Researcher: The target is the divalent-cation tolerance protein CutA from Pseudomonadota: MSEVLLVVTNLPDRASAERVAEALVIQRVAACVNVLAECVSIYRWEGKLEHANEVPLLIKTTRAAYPKLEVALRKLHPYELPEIIALPVDTGLPEYLNWVVQETQTGNQA

The starting design is an antibody Fv: VH: QITLKESGPTLVKPTQTLTLTCTVSGFSLEIRKINWIRQPPGKALEWLGVIRAEGFTYYNAAFMSRLTITKDNSKNQVVLTMNNMDPVDTATYYCARYTDKPHSRAIEYWGQGTLVTVSS VL: DIQMTQSPSSLSASVGDRVTITCKASQDISNTLAWYQQKPGKAPKLLIYDASNRNTGVPDRFSGSGYGTDFTFTISSLQPEDIATYFCQQYKNLPFTFGQGTKLEIK

Folding the sequences together gives this model.
Amino acid sequence: MSEVLLVVTNLPDRASAERVAEALVIQRVAACVNVLAECVSIYRWEGKLEHANEVPLLIKTTRAAYPKLEVALRKLHPYELPEIIALPVDTGLPEYLNWVVQETQTGNQA
Amino acid sequence: QITLKESGPTLVKPTQTLTLTCTVSGFSLEIRKINWIRQPPGKALEWLGVIRAEGFTYYNAAFMSRLTITKDNSKNQVVLTMNNMDPVDTATYYCARYTDKPHSRAIEYWGQGTLVTVSS
Amino acid sequence: DIQMTQSPSSLSASVGDRVTITCKASQDISNTLAWYQQKPGKAPKLLIYDASNRNTGVPDRFSGSGYGTDFTFTISSLQPEDIATYFCQQYKNLPFTFGQGTKLEIK
Repeated sequence: MSEVLLVVTNLPDRASAERVAEALVIQRVAACVNVLAECVSIYRWEGKLEHANEVPLLIKTTRAAYPKLEVALRKLHPYELPEIIALPVDTGLPEYLNWVVQETQTGNQA
Repeated sequence: QITLKESGPTLVKPTQTLTLTCTVSGFSLEIRKINWIRQPPGKALEWLGVIRAEGFTYYNAAFMSRLTITKDNSKNQVVLTMNNMDPVDTATYYCARYTDKPHSRAIEYWGQGTLVTVSS
Repeated sequence: DIQMTQSPSSLSASVGDRVTITCKASQDISNTLAWYQQKPGKAPKLLIYDASNRNTGVPDRFSGSGYGTDFTFTISSLQPEDIATYFCQQYKNLPFTFGQGTKLEIK
């Protein structure tokens, strides 16, 4: 079990997704963000089946950075209730995982 | 009890600066977003911009050169400032909030609106 | 910017009539479209979101359909209290844009 987390969130459009991705990397709360192709999100709301078209982000970060990442996402995200789910990275290429740790380490994160 | 209320009504002269205050209750501006939208008499609504947490804003390009949206979380207030007003800017101005549902940014909660008249 | 073209601009109908209003987006917005009712001097009221879902408290006679660029709003049996202007809004991309509205009157 590494220190690295894969965090998933969905944005309403490509431009919003890219702006959020850039902001997270600039703030060093994420090492890398993949902006994926649009997906269909299917969910139930008030007893009805609903569909939304969204742009997923795959966010590479660390357990240490996650609290600040979550705060940043809640402030940047256009939804009032954003999807934010963290998955532990069990294993990966050691040099890449070490790079993620290095890029999310700051001595003073605001 | 989510409420939004715009200041006014307001009369301004051409070239003057408009300042409108939206006072909110029933939720926190710390992370909630507020949109400004206007409706000229007898015309379609126009989205002006949105303010998010920490003052992050996005403006409609048509207005961005003269539009500023700011907020004061401790006062539950969002402020619209629009410079160089012209008679074509006469409209009802609304502040509005997105729905609480996940996966969506539909606008569900609206203020009552305030009339801004621009004339000599 | 995504332009929303709404038709018709005005409409007269009798109580009990079926009323249909259309909205066309200049590009694909999937289902990311709302319909609002606005009575004179009042703020817009959200009736339909995501093209087809009625908002809380909205009567069954109001419905919507469509996906992509072509959307339809229907009042199945017009009531006297339905006199208002109705308009669509896309919220797929910023800036959000609105149809010009359809003024609905009773004959």

How does it sit on CutA?

Modeller: The structures and outcomes are all computed, so every statement about binding is a prediction, not a measurement. Numbering is sequential along each chain; HC and LC mark the antibody's heavy and light chains, and unprefixed residues are CutA's.

HC K33 hydrogen-bonds to the backbone of R74, H77 and Y79, and both it and HC R32 form salt bridges with E80. The third heavy-chain loop lies against Y43, W45 and Y79, while the light chain meets E38 and the stretch from E46 to N53.

Researcher: With that as the baseline, what does HC H103Y do?

Modeller: Predicted affinity decreases sharply. The histidine rests against Y43 and hydrogen-bonds to E54. The candidate has no reliable pose, but tyrosine may be too long to keep that arrangement.

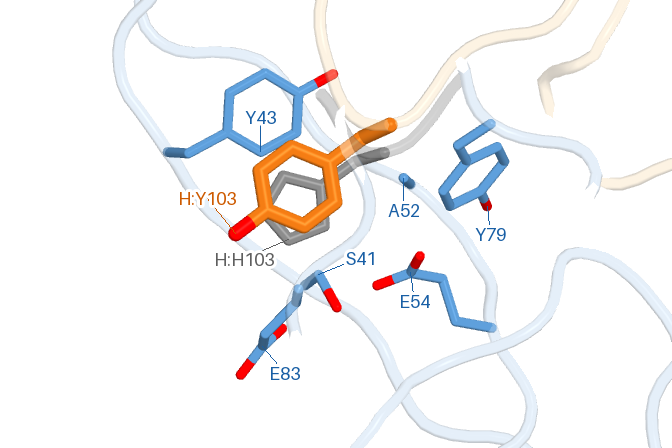
HC H103Y near Y43 and E54, with the old side chain gray, the new one orange and target residues blue. The close-ups each come from a single predicted structure, whose polar contacts are dashed; some don't hold up in repeat predictions, and the text doesn't count them.

Researcher: And HC I31E?

Modeller: Predicted binding is essentially unchanged, so the baseline stays. Isoleucine only grazes R74, K75 and E80, and glutamate just brushes E80, so little seems lost or gained.

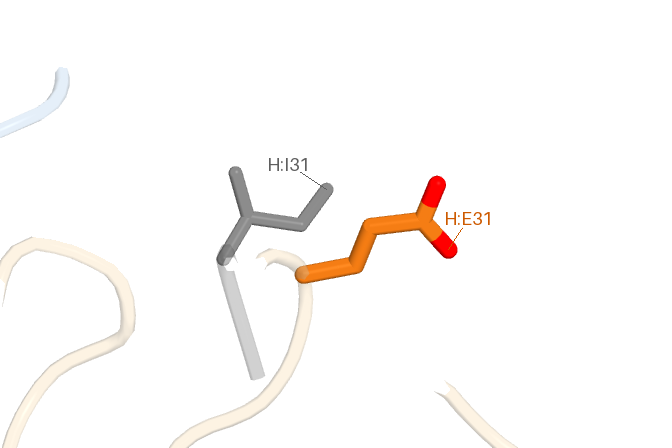
HC I31E, with the old binder overlaid on the new pose and no target residue close enough to draw.

Researcher: What about LC T56D?

Modeller: The modelled interaction gets weaker. Threonine hydrogen-bonds to E46. Aspartate's placement is uncertain, but its negative charge could repel that glutamate.

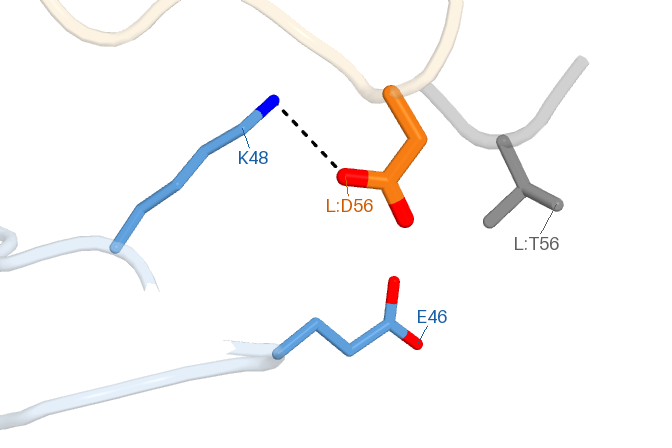
LC T56D beside target E46 and K48.

Researcher: How does HC I31M/H103Y fare?

Modeller: It is a poorer predicted binder. Losing the histidine's contacts with Y43 and E54 is again a plausible cost. The drop is milder than with HC H103Y alone, but there is no dependable pose to explain why.

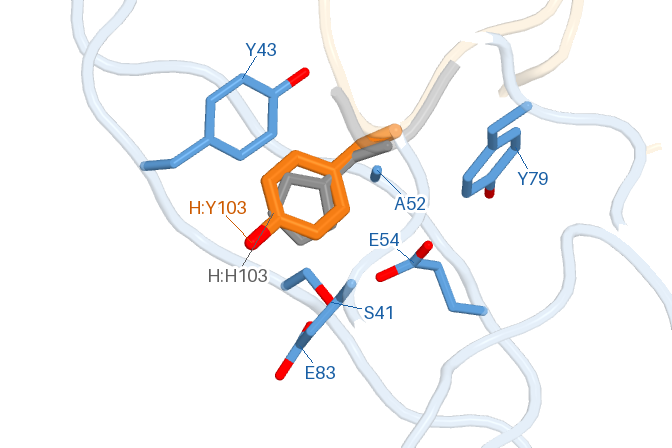
HC H103Y among target Y43, E54 and Y79.

Researcher: What happens with HC K33A/T99R?

Modeller: The pair is predicted to impair binding. Alanine cannot supply lysine's side-chain hydrogen bonds or its salt bridge to E80, whereas HC T99 hardly reaches E80. That suggests the lysine matters, though the pose is unresolved and neither substitution is isolated.

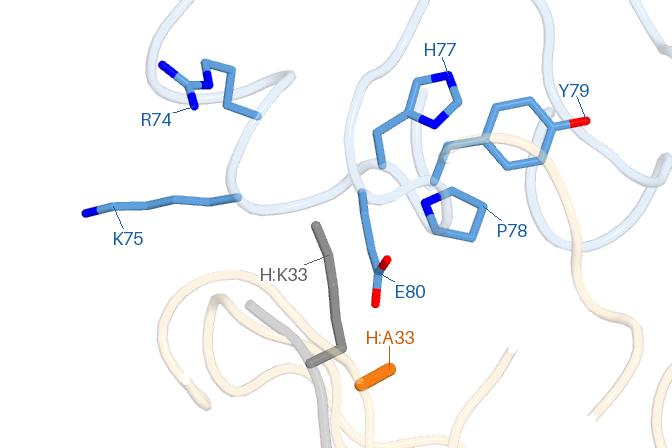
HC K33A beside target R74, H77, Y79 and E80.

Researcher: And LC N53R?

Modeller: Predicted affinity decreases. Asparagine lies against E50. Arginine might seem a natural partner for that glutamate, but no trustworthy pose emerges; its bulk may be the difficulty.

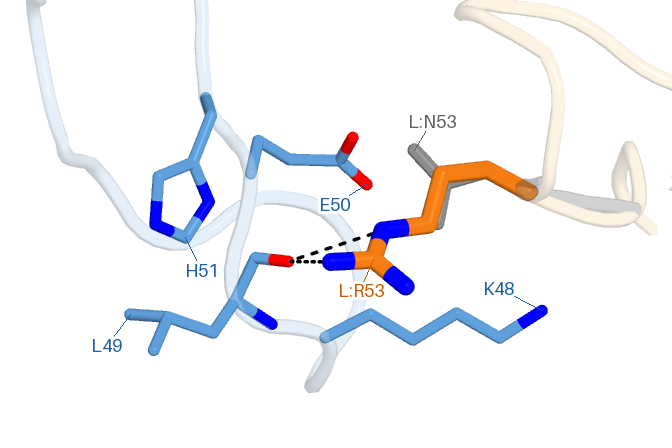
LC N53R near target K48, E50 and H51.

Researcher: What does HC Y98R do?

Modeller: The modelled interaction gets much weaker. Tyrosine sits against E80. Arginine's position is unclear, but a positive charge apparently cannot replace the ring's packing.

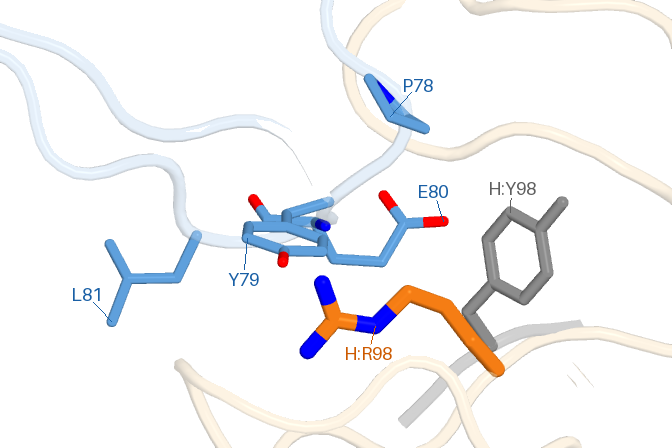
HC Y98R overlaid on the earlier design's pose, near target P78, Y79 and E80.

Researcher: And the combination HC Y98R/LC D50R?

Modeller: This candidate is a poorer predicted binder than the baseline. It removes the tyrosine against E80 and an aspartate that skims Y43 and H51. LC D50R seems to soften the loss from HC Y98R, but the uncertain pose leaves that unexplained.

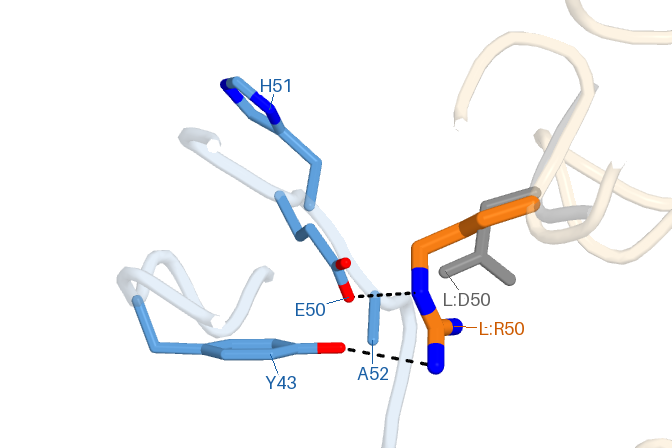
LC D50R near target Y43, E50 and H51.

Researcher: What about HC Y58G?

Modeller: Predicted affinity increases greatly, and this becomes the baseline. Tyrosine leans on R19, while glycine makes no lasting contact. Nearby, HC F56 now settles against L76, and HC R52 loses its packing with P78. Removing the ring may let the loop sit better against CutA's helices.

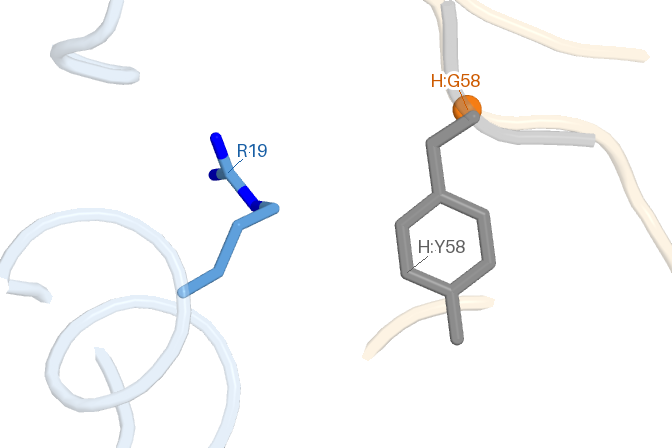
HC Y58G beside target R19.

Researcher: How does HC S104M fare?

Modeller: It is predicted to impair binding severely. Serine only just reaches Y79, and methionine cannot be placed reliably. Lost contacts hardly explain this; perhaps the loop has no room for a larger side chain.

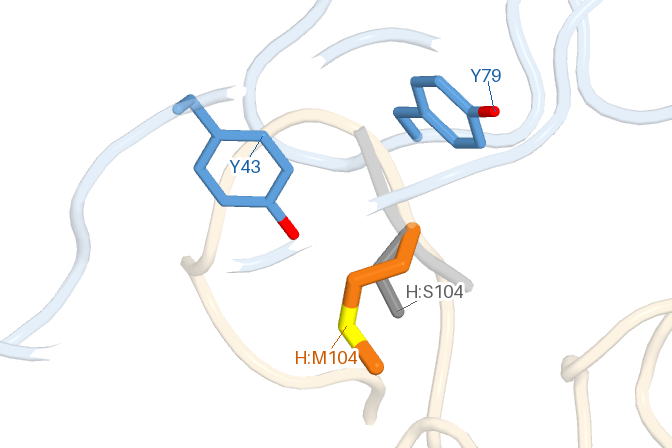
HC S104M near target Y43 and Y79.

Researcher: And HC K101Y?

Modeller: That is a much poorer predicted binder. Lysine lies along W45, hydrogen-bonds to Y43 and forms a salt bridge with E50. The new pose is uncertain, but tyrosine lacks the charge for that bridge.

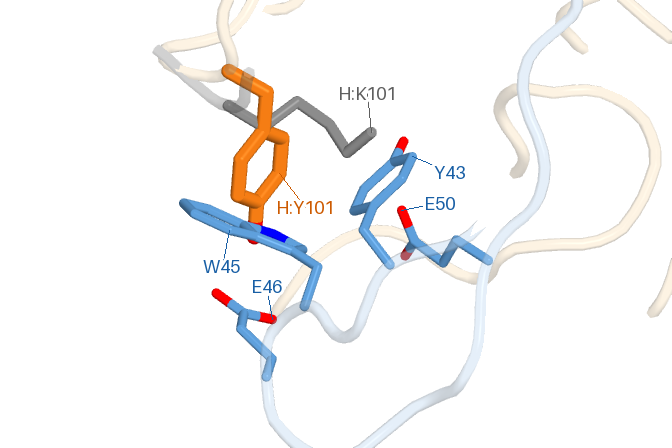
HC K101Y overlaid on the earlier design's pose, near target Y43, W45 and E50.

Researcher: What happens with HC Y98A/S104R?

Modeller: The modelled interaction gets far weaker. Alanine removes a ring that in this baseline covers P78 and E80, and arginine enlarges the small residue near Y79. With no convincing pose, either or both could be responsible.

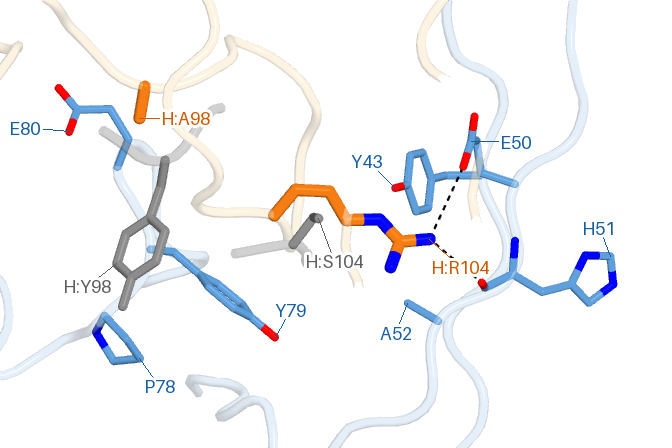
HC Y98A/S104R with target Y43, P78, Y79 and E80.

Researcher: And HC K101L/R105N?

Modeller: Predicted affinity decreases steeply. HC K101 pairs with E50, while HC R105 pairs with D13 and rests on P12 and Y79. Neutral replacements can keep neither salt bridge, a likely cost, although the pose is unsettled and the arginine's share is unknown.

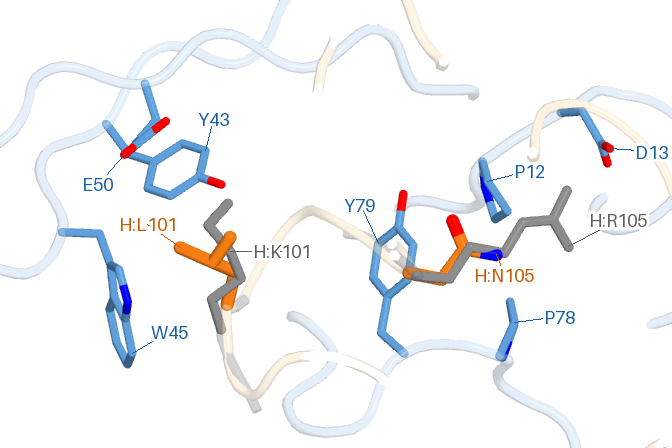
HC K101L/R105N with target P12, D13, W45, E50 and Y79.

Researcher: What does HC I31F do?

Modeller: The modelled interaction gets stronger, and the substitution joins HC Y58G in the baseline. Isoleucine by now rests against R74; phenylalanine spreads across V71, R74 and K75. HC K33 also gains packing with E80, and HC F56 with K75. A broad ring probably suits the valine and the hydrocarbon stems of those basic residues.

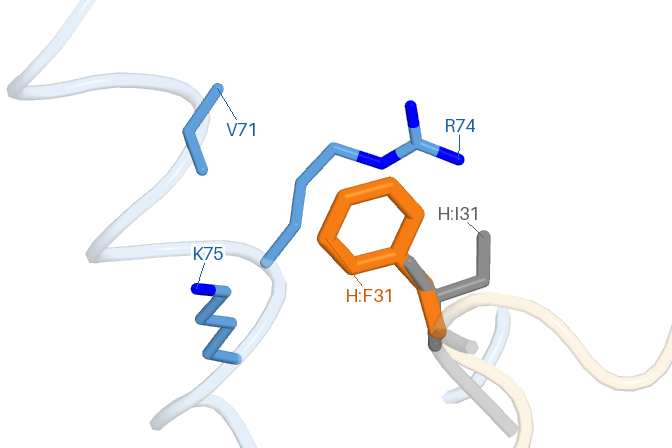
HC I31F beside target V71, R74 and K75.

Researcher: What about HC K101L alone?

Modeller: It is a far poorer predicted binder. Leucine keeps the contact with W45 but loses the Y43 hydrogen bond and E50 salt bridge, and HC K33 loses its E80 packing. New hydrogen bonds from HC R52 to the L76 backbone and LC N53 to E50 do not compensate. As with tyrosine, the missing charged tip looks responsible.

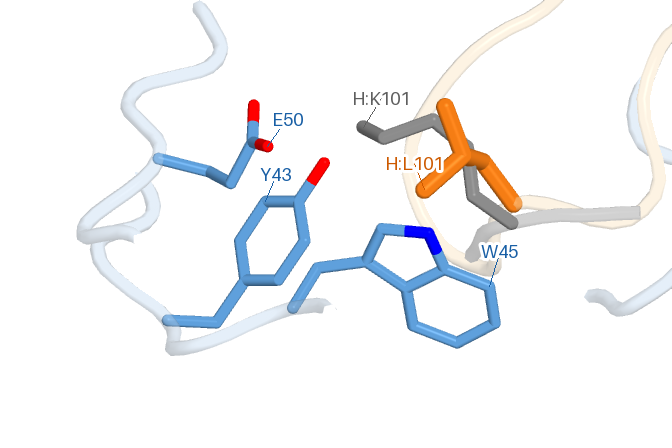
HC K101L near target Y43, W45 and E50.

Researcher: And HC R32S/LC S30R?

Modeller: The pair is predicted to improve binding and is carried forward. HC S32 hydrogen-bonds to E80, replacing arginine's packing and salt bridge. LC R30 stays against N53 and adds a salt bridge to E38. Elsewhere, HC E30 packs and pairs with K75 and HC R52 regains P78, while packing is lost between HC F31 and V71, HC K33 and E80, and HC F56 and K75. Neither substitution can be credited alone.

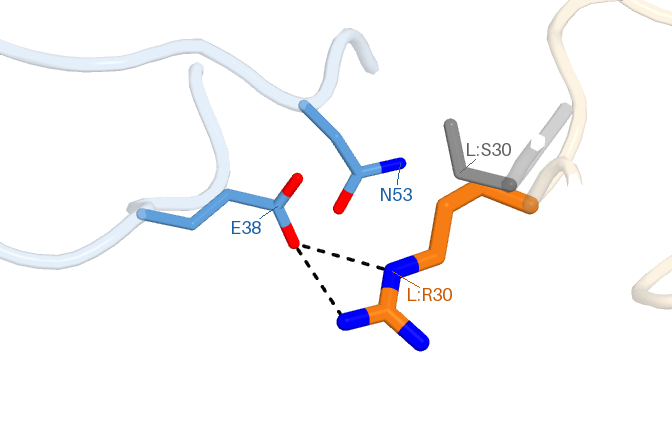
LC S30R beside target E38 and N53.

Researcher: Which candidate ranks highest overall?

Modeller: The one carrying HC I31F/R32S/Y58G and LC S30R, a far better predicted binder than the start, with a confidently modelled interface: VH: QITLKESGPTLVKPTQTLTLTCTVSGFSLEFSKINWIRQPPGKALEWLGVIRAEGFTGYNAAFMSRLTITKDNSKNQVVLTMNNMDPVDTATYYCARYTDKPHSRAIEYWGQGTLVTVSS VL: DIQMTQSPSSLSASVGDRVTITCKASQDIRNTLAWYQQKPGKAPKLLIYDASNRNTGVPDRFSGSGYGTDFTFTISSLQPEDIATYFCQQYKNLPFTFGQGTKLEIK

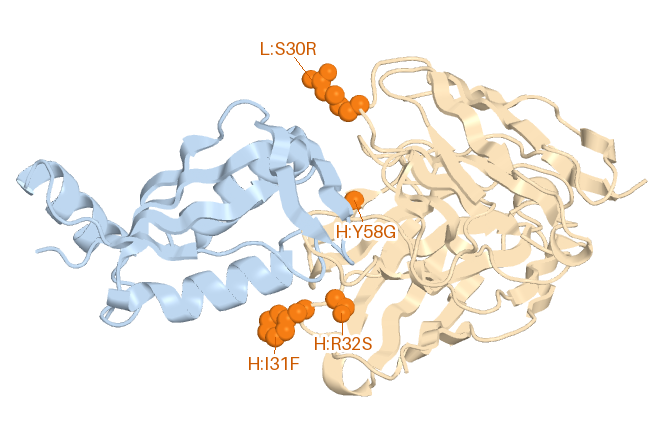
The whole final complex, with CutA pale blue, the binder pale orange and side chains that differ from the start as orange spheres.

Researcher: What does CutA want from a binder?

Modeller: The predictions favor well-placed positive charges facing its acidic residues: HC K101 at E50, HC R105 at D13, HC R97 at E80, and LC R30 and LC K92 at E38. Of these, HC K101 has the most direct support. Hydrogen bonds come from HC K33 to the target backbone, HC H103 to E54 and LC T56 to E46. Aromatic rings supply packing, with HC F31 and HC F56 on the helices and HC Y98 on P78, while small residues are favored at HC 58 and HC 104.

They argue against an uncharged replacement for HC K101, tyrosine at HC 103, bulk at HC 104 and an acid facing E46. Nor is a nearby glutamate reason enough for arginine: at HC 98 and LC 53, the predictions prefer the neutral tyrosine and asparagine.